# An antibody Fv against a DUF2958 family protein

The target was a DUF2958 family protein from Halanaerobium: MKLLTKEIEKKLPAIEEAKNSENCIVQVKYFHPLSSWTWYVAGYTDDHFWGLVDGDFLETGLISLEELKSVKLLGLGVERDLHFEPKPMSEVRKEIQKTRR

The starting Fv, with its heavy (HC) and light (LC) chains each numbered sequentially: VH: EVQLVESGGGLVKPGGSLKLSCAASGFTNKYFLMSWVRQTPEKRLEWVAMIIEKVGLTYYPDSVKGRFTISRDNAKNTLYLQMSSLRSEDTAMYYCARTNFFNYLKYWGQGTLVTVSS VL: DIQMTQSPASQSASLGESVTITCLASQTVDNFLAWYQQKPGKSPQLLIYAATKLADGVPSRFSGSGSGTKFSFKISSLQAEDFVSYYCQQRFTVPFTFGGGTKLEIK

The predicted pose of the binder on its target:
């Protein structure tokens, strides 16, 4: 599966622009089928995404596209959630916090 | 602060059983993989079990398959290794470990010693 | 099972020198290879993942290279704390096998 399409790249602002927005829009969600980890991406610059990572901790950070492409377990890799609708990061945080309870 | 703490090691005779525990703290309860890795007295490292959190699948090498069982109690955030039919070659320091997202063992406990001797 | 042959088993070196440790896989593991450091009395610590990538907080004097069946791990400008043990591990397929280890000693 292609993680970054030209359409997605056009929708993603530069990382600094996304960081400076009070309510940046998460444009794409990445996951691995065998993991509970999820990436919610709001910015892109030079092979790096910036967004919200729901992993060992809930935090914002940089996410390397090349590293995401390299993840493999039992022949499965990272996938893009084709049903994810763009929404403000604040809404994503609320949804995640409800399920972490 | 992320911590993995093993317990339950000790001295056991050949053919005996032991149950190891690994208490995990400081995580958000989102796992990719939990594993047990042992280190023999000769300092060789051997992966001996893994569990994939989301689907509950377990895997073992042939050396312990049928004798060891990995399991997890999500309510207690604790990983277990049930060992049976123990042999002298099972003598080792047993570590629990957790992968990062990229499937590499980033977090390790301090280990618990299992000695199998007559 | 994929056999990992790590060499040398032990190596002596002086402060400031460089050393290289090798792992050979019995069949391809692509780039799914890790290198660990283990200090006496401690658990292993991840240094290199995906054959070449430094884990967070690992000094740049550590590096990894290779793919497929032949992998190298190099320490440039050895520091006193580097004289410990090192292991490779393939994570391409279960069982996730380790190399036999290399003990680095100061001389």
């Amino acid at each position: 599966m292609k993680l970054l399409t030209k359409e997605i790249e056009k929708k993603l602002p530069a990382i600094e622009e996304a960081k400076n927005s009070e309510n940046c829009i998460v444009q794409v969600k990445y996951f691995h089928p065998l993991s509970s980890w999820t990436w919610y991406v709001a910015g892109y610059t030079d092979d790096h995404f910036w967004g919200l990572v729901d992993g060992d901790f809930l935090e914002t950070g940089l996410i390397s596209l090349e590293e995401l492409k390299s993840v493999k377990l039992l022949g499965l890799g990272v996938e893009r959630d084709l049903h994810f609708e763009p929404k403000p990061m604040s809404e994503v945080r609320k949804e995640i916090q409800k399920t972490r309870r | 602060e992320v911590q993995l703490v093993e317990s339950g090691g000790g001295l056991v005779k050949p053919g005996g059983s032991l149950k190891l525990s690994c208490a995990a703290s400081g995580f958000t309860n989102k796992y990719f993989l939990m594993s047990w890795v042992r280190q023999t007295p000769e300092k060789r490292l051997e992966w001996v079990a893994m569990i994939i959190e989301k689907v509950g699948l377990t895997y073992y090498p042939d050396s312990v398959k049928g004798r060891f069982t990995i399991s997890r109690d999500n309510a207690k955030n604790t990983l277990y290794l049930q060992m049976s039919s123990l042999r002298s070659e099972d003598t080792a320091m047993y570590y629990c470990a957790r992968t990062n997202f990229f499937n590499y063992l980033k977090y390790w406990g301090q280990g618990t010693l299992v000695t199998v001797s007559s | 099972d994929i056999q990992m042959t790590q060499s040398p088993a032990s190596q002596s070196a002086s402060l400031g020198e460089s050393v290289t440790i090798t792992c050979l896989a019995s069949q391809t593991v692509d780039n799914f290879l890790a290198w660990y450091q283990q200090k006496p009395g401690k658990s292993p610590q991840l240094l290199i993942y995906a054959a070449t990538k430094l884990a967070d907080g690992v000094p740049s004097r550590f590096s990894g290279s290779g793919s497929g069946t032949k992998f190298s791990f190099k320490i440039s400008s050895l520091q006193a704390e580097d004289f410990v043990s090192y292991y490779c591990q393939q994570r391409f397929t279960v069982p996730f096998t380790f190399g036999g280890g290399t003990k680095l000693e100061i001389k």

All structures here were computed, and each effect reflects a model's assessment of the predicted interface, not a measurement.

## CDR-H1 and the surrounding contacts

The first variant combined HC Thr28Glu and Lys30Pro in CDR-H1 with HC Phe101Pro in CDR-H3, and was predicted to be neutral. HC Glu28 kept the backbone hydrogen bond to target Asp56 and reached Phe57, Leu58 and Arg100. HC Pro30 gave up the lysine's salt bridge to target Asp54 and its hydrogen bond to Ser36. HC Phe101 had lain against target His32, Trp37, Trp39, Val71 and Val78, whereas proline met only Trp37. Gains and losses may have cancelled, and the starting design remained the parent.

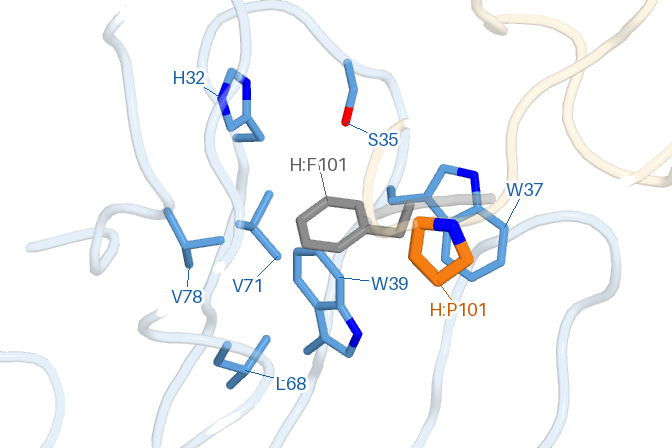
HC Phe101Pro near target Trp37, Trp39, Val71 and Val78, with the old side chain in gray, the new one in orange and target residues in blue. Dashes in these pictures mark polar contacts in a single prediction; only those that persist from model to model count as bonds in the text.

HC Phe27Arg in CDR-H1, paired with LC Lys53Tyr in CDR-L2, left predicted binding about the same. The arginine only grazed target Asp56, where the phenylalanine had rested, and formed no salt bridge despite its opposite charge. The tyrosine stayed against target Glu67 and added a hydrogen bond to Glu66. Neither swap was kept.

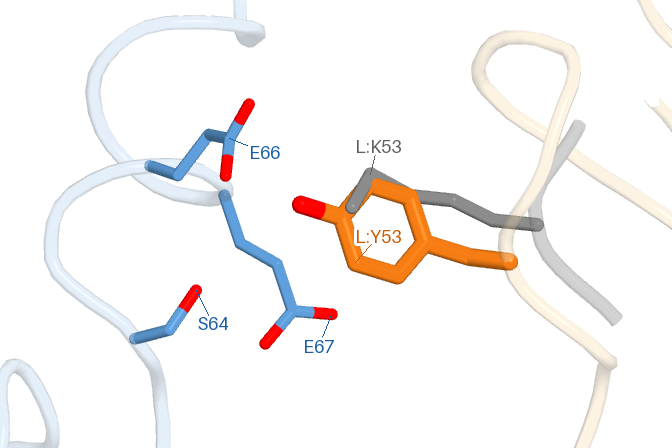
LC Lys53Tyr beside target Ser64, Glu66 and Glu67.

Combining HC Thr28Gly with the framework swap LC Tyr49Ile also made little difference in the prediction. Glycine lost the threonine's hydrogen bonds to target Asp56, and isoleucine, lacking a hydroxyl, lost the tyrosine's hold on Glu67. HC Asn103 gained a hydrogen bond to the backbone of target Lys72, which may have compensated in part. The parent was unchanged.

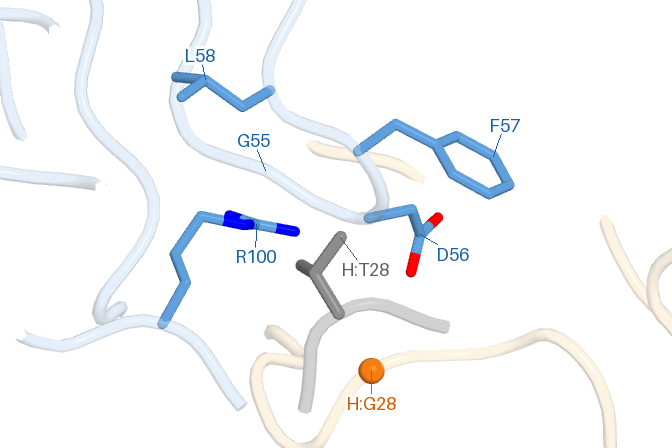
HC Thr28Gly beside target Gly55, Asp56, Phe57 and Leu58.

## The base of CDR-H3 and the Asp56 loop

HC Thr99Ala, near the start of CDR-H3, was predicted to boost binding. Neither residue made steady contact with the target. Elsewhere, HC Asn29 came against target Arg101, while HC Tyr107 lost its hydrogen bond to Asp56. These contacts do not explain the gain, although a smaller side chain might have let the loop settle differently. This variant became the parent.

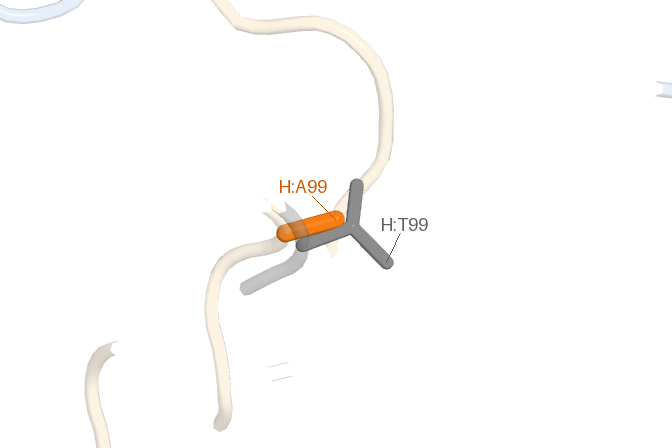
HC Thr99Ala, with no target residue close enough to be drawn.

A variant carrying HC Lys54Ser in CDR-H2, HC Arg98Val in CDR-H3 and LC Phe32Val in CDR-L1 was predicted to bind more weakly. HC Ser54 stayed by the target loop that the lysine had touched, hydrogen bonding to the Leu34 backbone, and LC Val32 still met target Lys72. HC Val98, however, could not replace the arginine's salt bridge to target Asp56, and HC Phe27 and Thr28 also lost contacts with that aspartate. Weakened anchoring at Asp56 was a plausible cause, though untested on its own. The swaps were dropped.

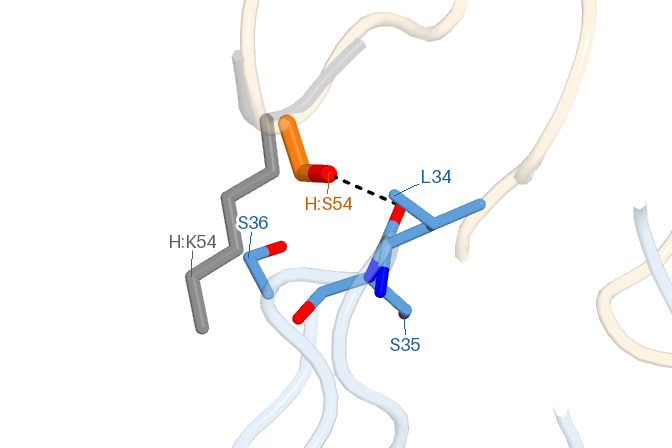
HC Lys54Ser near target Leu34, Ser35 and Ser36, with the old binder overlaid on the new pose.

HC Thr28Glu, this time with LC Thr52Lys in CDR-L2, came out ahead in the prediction. Like the threonine, the glutamate paired its backbone with target Asp56 and lay against Phe57. It also hydrogen bonded to the Leu58 backbone and formed a salt bridge with target Arg100, which a neutral threonine cannot do. HC Tyr107 regained its bond to Asp56, while HC Lys30 lost its bridge to Asp54. LC position 52 had no steady contact before or after, so the glutamate offered the more visible explanation, but the swaps were not separated. Both entered the parent.

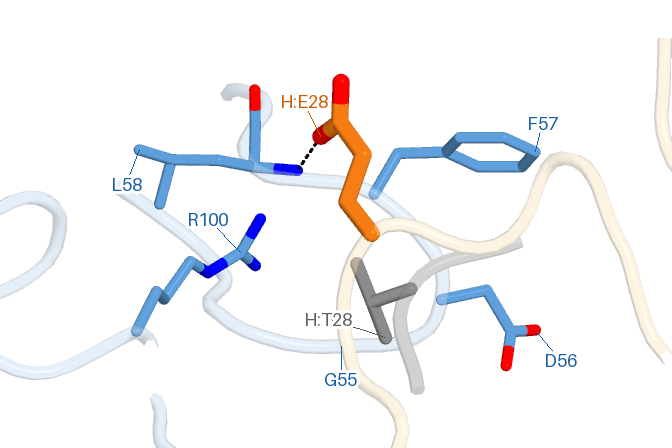
HC Thr28Glu with target Asp56, Phe57, Leu58 and Arg100.

## The helix bearing Glu67

On its own, LC Lys53Phe was predicted to be neutral. The lysine's salt bridge to target Glu67 gave way to a ring lying across Glu66 and Glu67. Meanwhile, neighboring LC Lys52 formed a salt bridge with Glu66, perhaps making up for the lost charge pair. The parent kept its lysine.

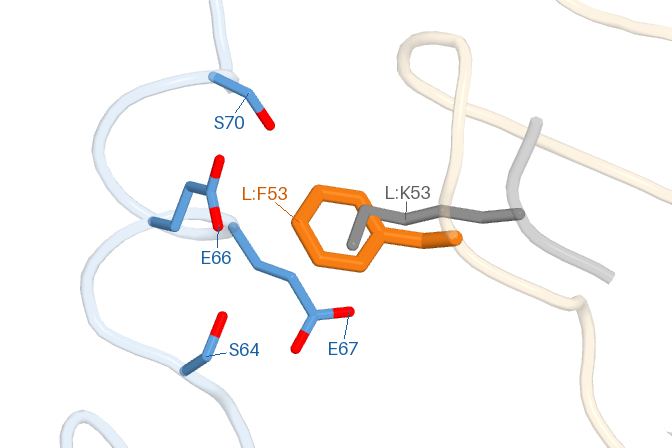
LC Lys53Phe beside target Glu66, Glu67 and Ser70.

When LC Lys53Phe was joined by HC Asn100Arg in CDR-H3, the result was expected to be a much weaker binder. The phenylalanine again covered target Glu66 and Glu67. Where the asparagine had only brushed target Trp37, the arginine pressed against it and formed a salt bridge with Glu59, and the binding pose shifted. Since the LC swap alone had been neutral, the arginine was implicated, possibly because its length could not be accommodated without moving the Fv. The pair was discarded.

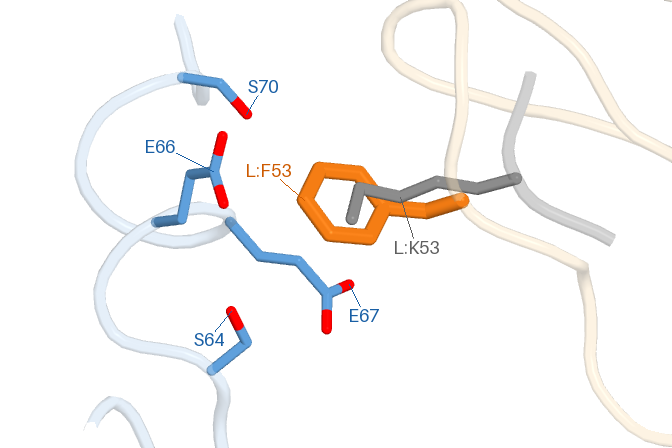
LC Lys53Phe with target Ser64, Glu66, Glu67 and Ser70.

Together, HC Lys30Arg and the CDR-H3 swap HC Phe102His were predicted to diminish binding. The lysine had scarcely reached target Arg101, while the arginine hydrogen bonded to the backbone of target Arg100. Histidine kept the phenylalanine's contact with target Glu67 but lost Ile63 and Val71, and adjacent HC Phe101 withdrew from Leu68 and Val78. Poorer coverage of this nonpolar patch may have contributed, but either swap could have been responsible, and neither was retained.

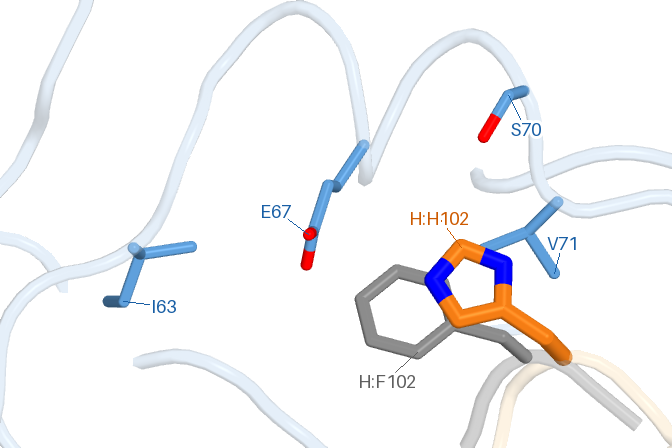
HC Phe102His near target Ile63, Glu67 and Val71.

## The loops around Leu34, Trp37 and Leu73

The combination of HC Asn29Tyr in CDR-H1, HC Ile52Met in CDR-H2 and LC Lys53Tyr fell far behind in the prediction. In the parent, these positions supplied a hydrogen bond to target Ser36, nonpolar contact with Leu34 and a salt bridge to Glu67, respectively. The variant could not be placed reliably on the target, so its contacts were unknown. Aromatic residues had been tolerated at LC position 53, which cast suspicion on the HC swaps. The parent stood.

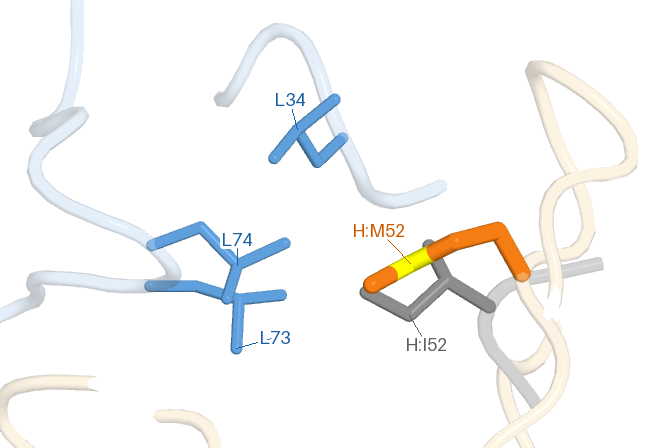
HC Ile52Met near target Leu34, Leu73 and Leu74.

LC Arg91Val, in CDR-L3, was predicted to be deleterious and was not kept. Neither side chain touched the target consistently, but HC Phe101 lost contact with target Leu68. The arginine may have supported the neighboring CDR-H3 loop, although the contacts alone do not establish this.

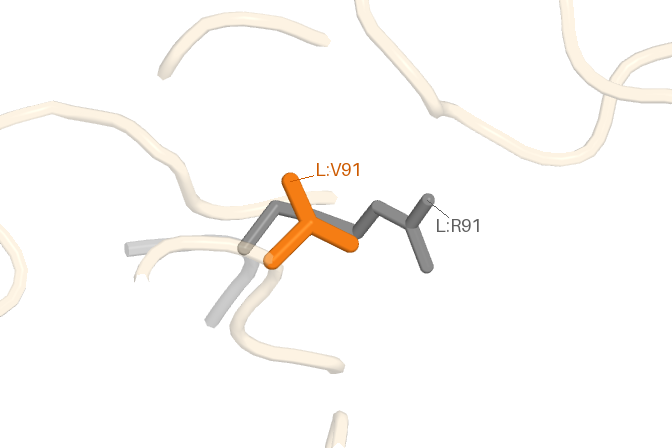
LC Arg91Val, with no target residue near enough to be shown.

With HC Tyr31Asp in CDR-H1 and HC Ile52Thr, the Fv was predicted to bind far more weakly. The tyrosine's backbone had hydrogen bonded to target Ser36, and the isoleucine had rested on Leu34. Again, no dependable pose emerged. A smaller, polar threonine would be expected to suit a leucine less well, but both swaps at HC position 52 came with other changes, so the isoleucine's importance remained an inference. The parent was retained.

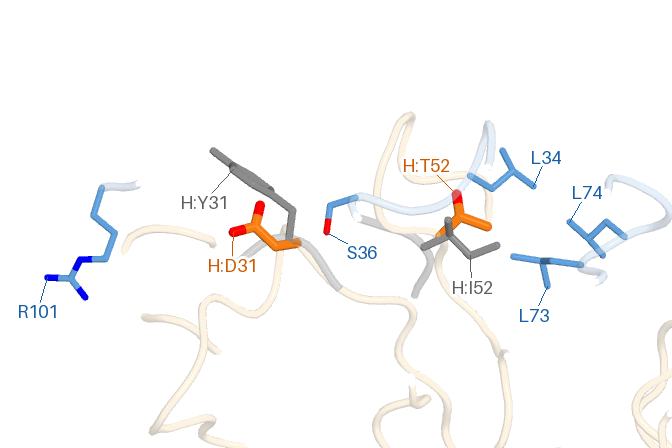
HC Ile52Thr and HC Tyr31Asp near target Leu34, Ser36, Leu73 and Leu74.

HC Phe101Tyr and Asn103Gly in CDR-H3, together with LC Phe32Asn, were predicted to diminish binding sharply. The tyrosine kept target Trp37 and Trp39 and hydrogen bonded to Glu67, but left Ile63, Leu68, Val71 and Val78. Its hydroxyl may have drawn the ring into a less favorable position. HC Gly103, like the asparagine before it, only skimmed target Leu73, and LC Asn32 lost most of the ring's contact with Lys72. No single swap could be blamed, and all were set aside.

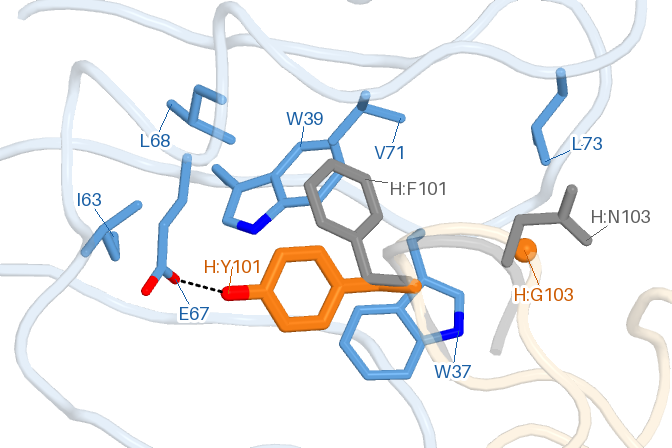
HC Phe101Tyr and HC Asn103Gly near target Trp37, Trp39, Glu67, Val71 and Leu73.

The single CDR-H1 swap HC Leu33Ile was predicted to be strongly deleterious. Both isomers touched target Leu73, so the contacts did not account for the loss. Isoleucine branches closer to the backbone and may have crowded its neighbors or altered the loop's shape. Leucine stayed in the parent.

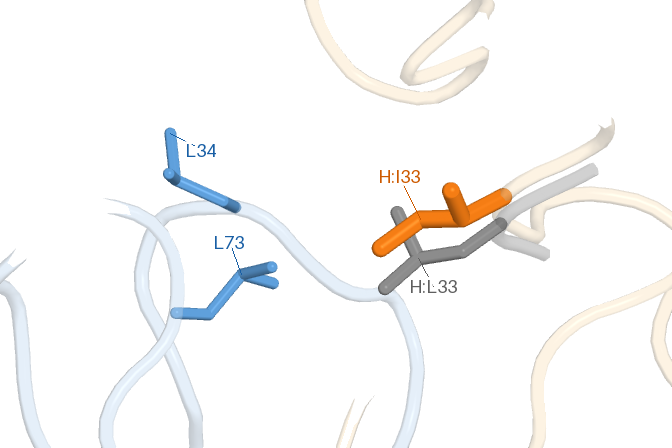
HC Leu33Ile beside target Leu34 and Leu73.

A variant with HC Asn29Ser, HC Asn100Ser and LC Lys53Phe was expected to be a weaker binder. The shorter serines lost the hydrogen bond to target Ser36 and the light touch on Trp37, respectively, while the LC phenylalanine again lay across Glu66 and Glu67. HC Tyr31 also lost its bond to Ser36, although HC Phe32 gained contact with target Leu34, Ser35 and Leu73. The earlier neutral result for LC Lys53Phe pointed to one or both serines. None of the swaps was carried forward.

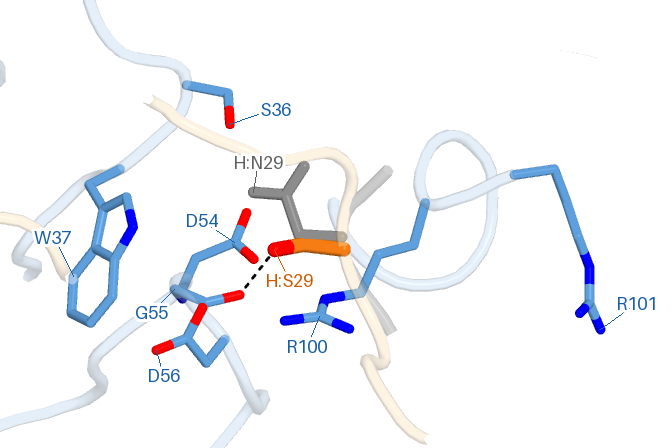
HC Asn29Ser near target Ser36, Trp37, Asp54 and Asp56.

Replacing aromatic rings through HC Phe101Ala, HC Phe102Gln and LC Phe32Gln gave a variant predicted to bind more tightly. HC Ala101 touched only target Trp37, giving up Trp39, Ile63, Leu68, Val71 and Val78. HC Gln102 kept target Val71 but left Ile63 and Glu67. LC Gln32 preserved the contact with target Lys72, and LC Tyr49 came to rest against Glu67. The reduced contact did not explain the gain, though removing bulk may have let the remaining interface seat better. All of these swaps were adopted as a set.

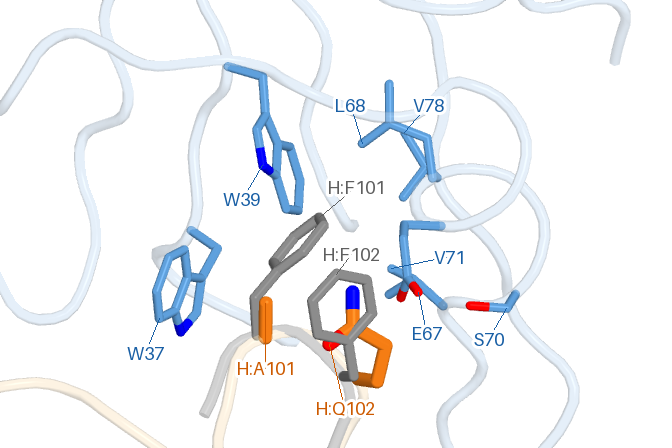
HC Phe101Ala and HC Phe102Gln near target Trp37, Trp39, Glu67 and Val71.

## The complete interface

That variant was the best overall and came out far ahead of the starting design in the prediction, with an interface modelled at moderate confidence. It carried HC Thr28Glu, Thr99Ala, Phe101Ala and Phe102Gln, along with LC Phe32Gln and Thr52Lys.

Its sequence was: VH: EVQLVESGGGLVKPGGSLKLSCAASGFENKYFLMSWVRQTPEKRLEWVAMIIEKVGLTYYPDSVKGRFTISRDNAKNTLYLQMSSLRSEDTAMYYCARANAQNYLKYWGQGTLVTVSS VL: DIQMTQSPASQSASLGESVTITCLASQTVDNQLAWYQQKPGKSPQLLIYAAKKLADGVPSRFSGSGSGTKFSFKISSLQAEDFVSYYCQQRFTVPFTFGGGTKLEIK

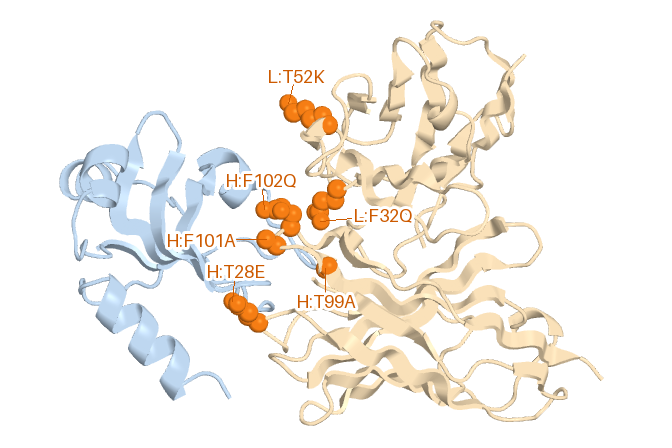
The final complex, with the target in pale blue, the binder in pale orange and side chains that differ from the start as orange spheres.

## What the target asks of a binder

The predictions favored a cluster of contacts around target Asp56, with a salt bridge from HC Arg98, a hydrogen bond from HC Tyr107 and backbone pairing from HC Glu28, which also reached Phe57 and Leu58. Target Leu34, Leu73 and Leu74 were met by the hydrophobic side chains of HC Ile52, Leu33 and Tyr59, with leucine strongly preferred to isoleucine at HC position 33. HC Tyr31 and Lys54 supplied hydrogen bonds along the target loop from His32 to Ser36. Target Glu67 paired with LC Tyr49 and Lys53, but this edge was more forgiving and accepted an aromatic ring in place of the lysine.

In CDR-H3, the predictions favored alanine at HC position 99. They also favored alanine facing target Trp37 and glutamines facing Val71 and Lys72, although these were tested only together. They argued against arginine at HC position 100, against valine in place of LC Arg91 and, less certainly, against replacing HC Asn29, Ile52 or Arg98. A new salt bridge or broader hydrophobic contact did not guarantee tighter predicted binding, and residues that never steadily touched the target could still matter.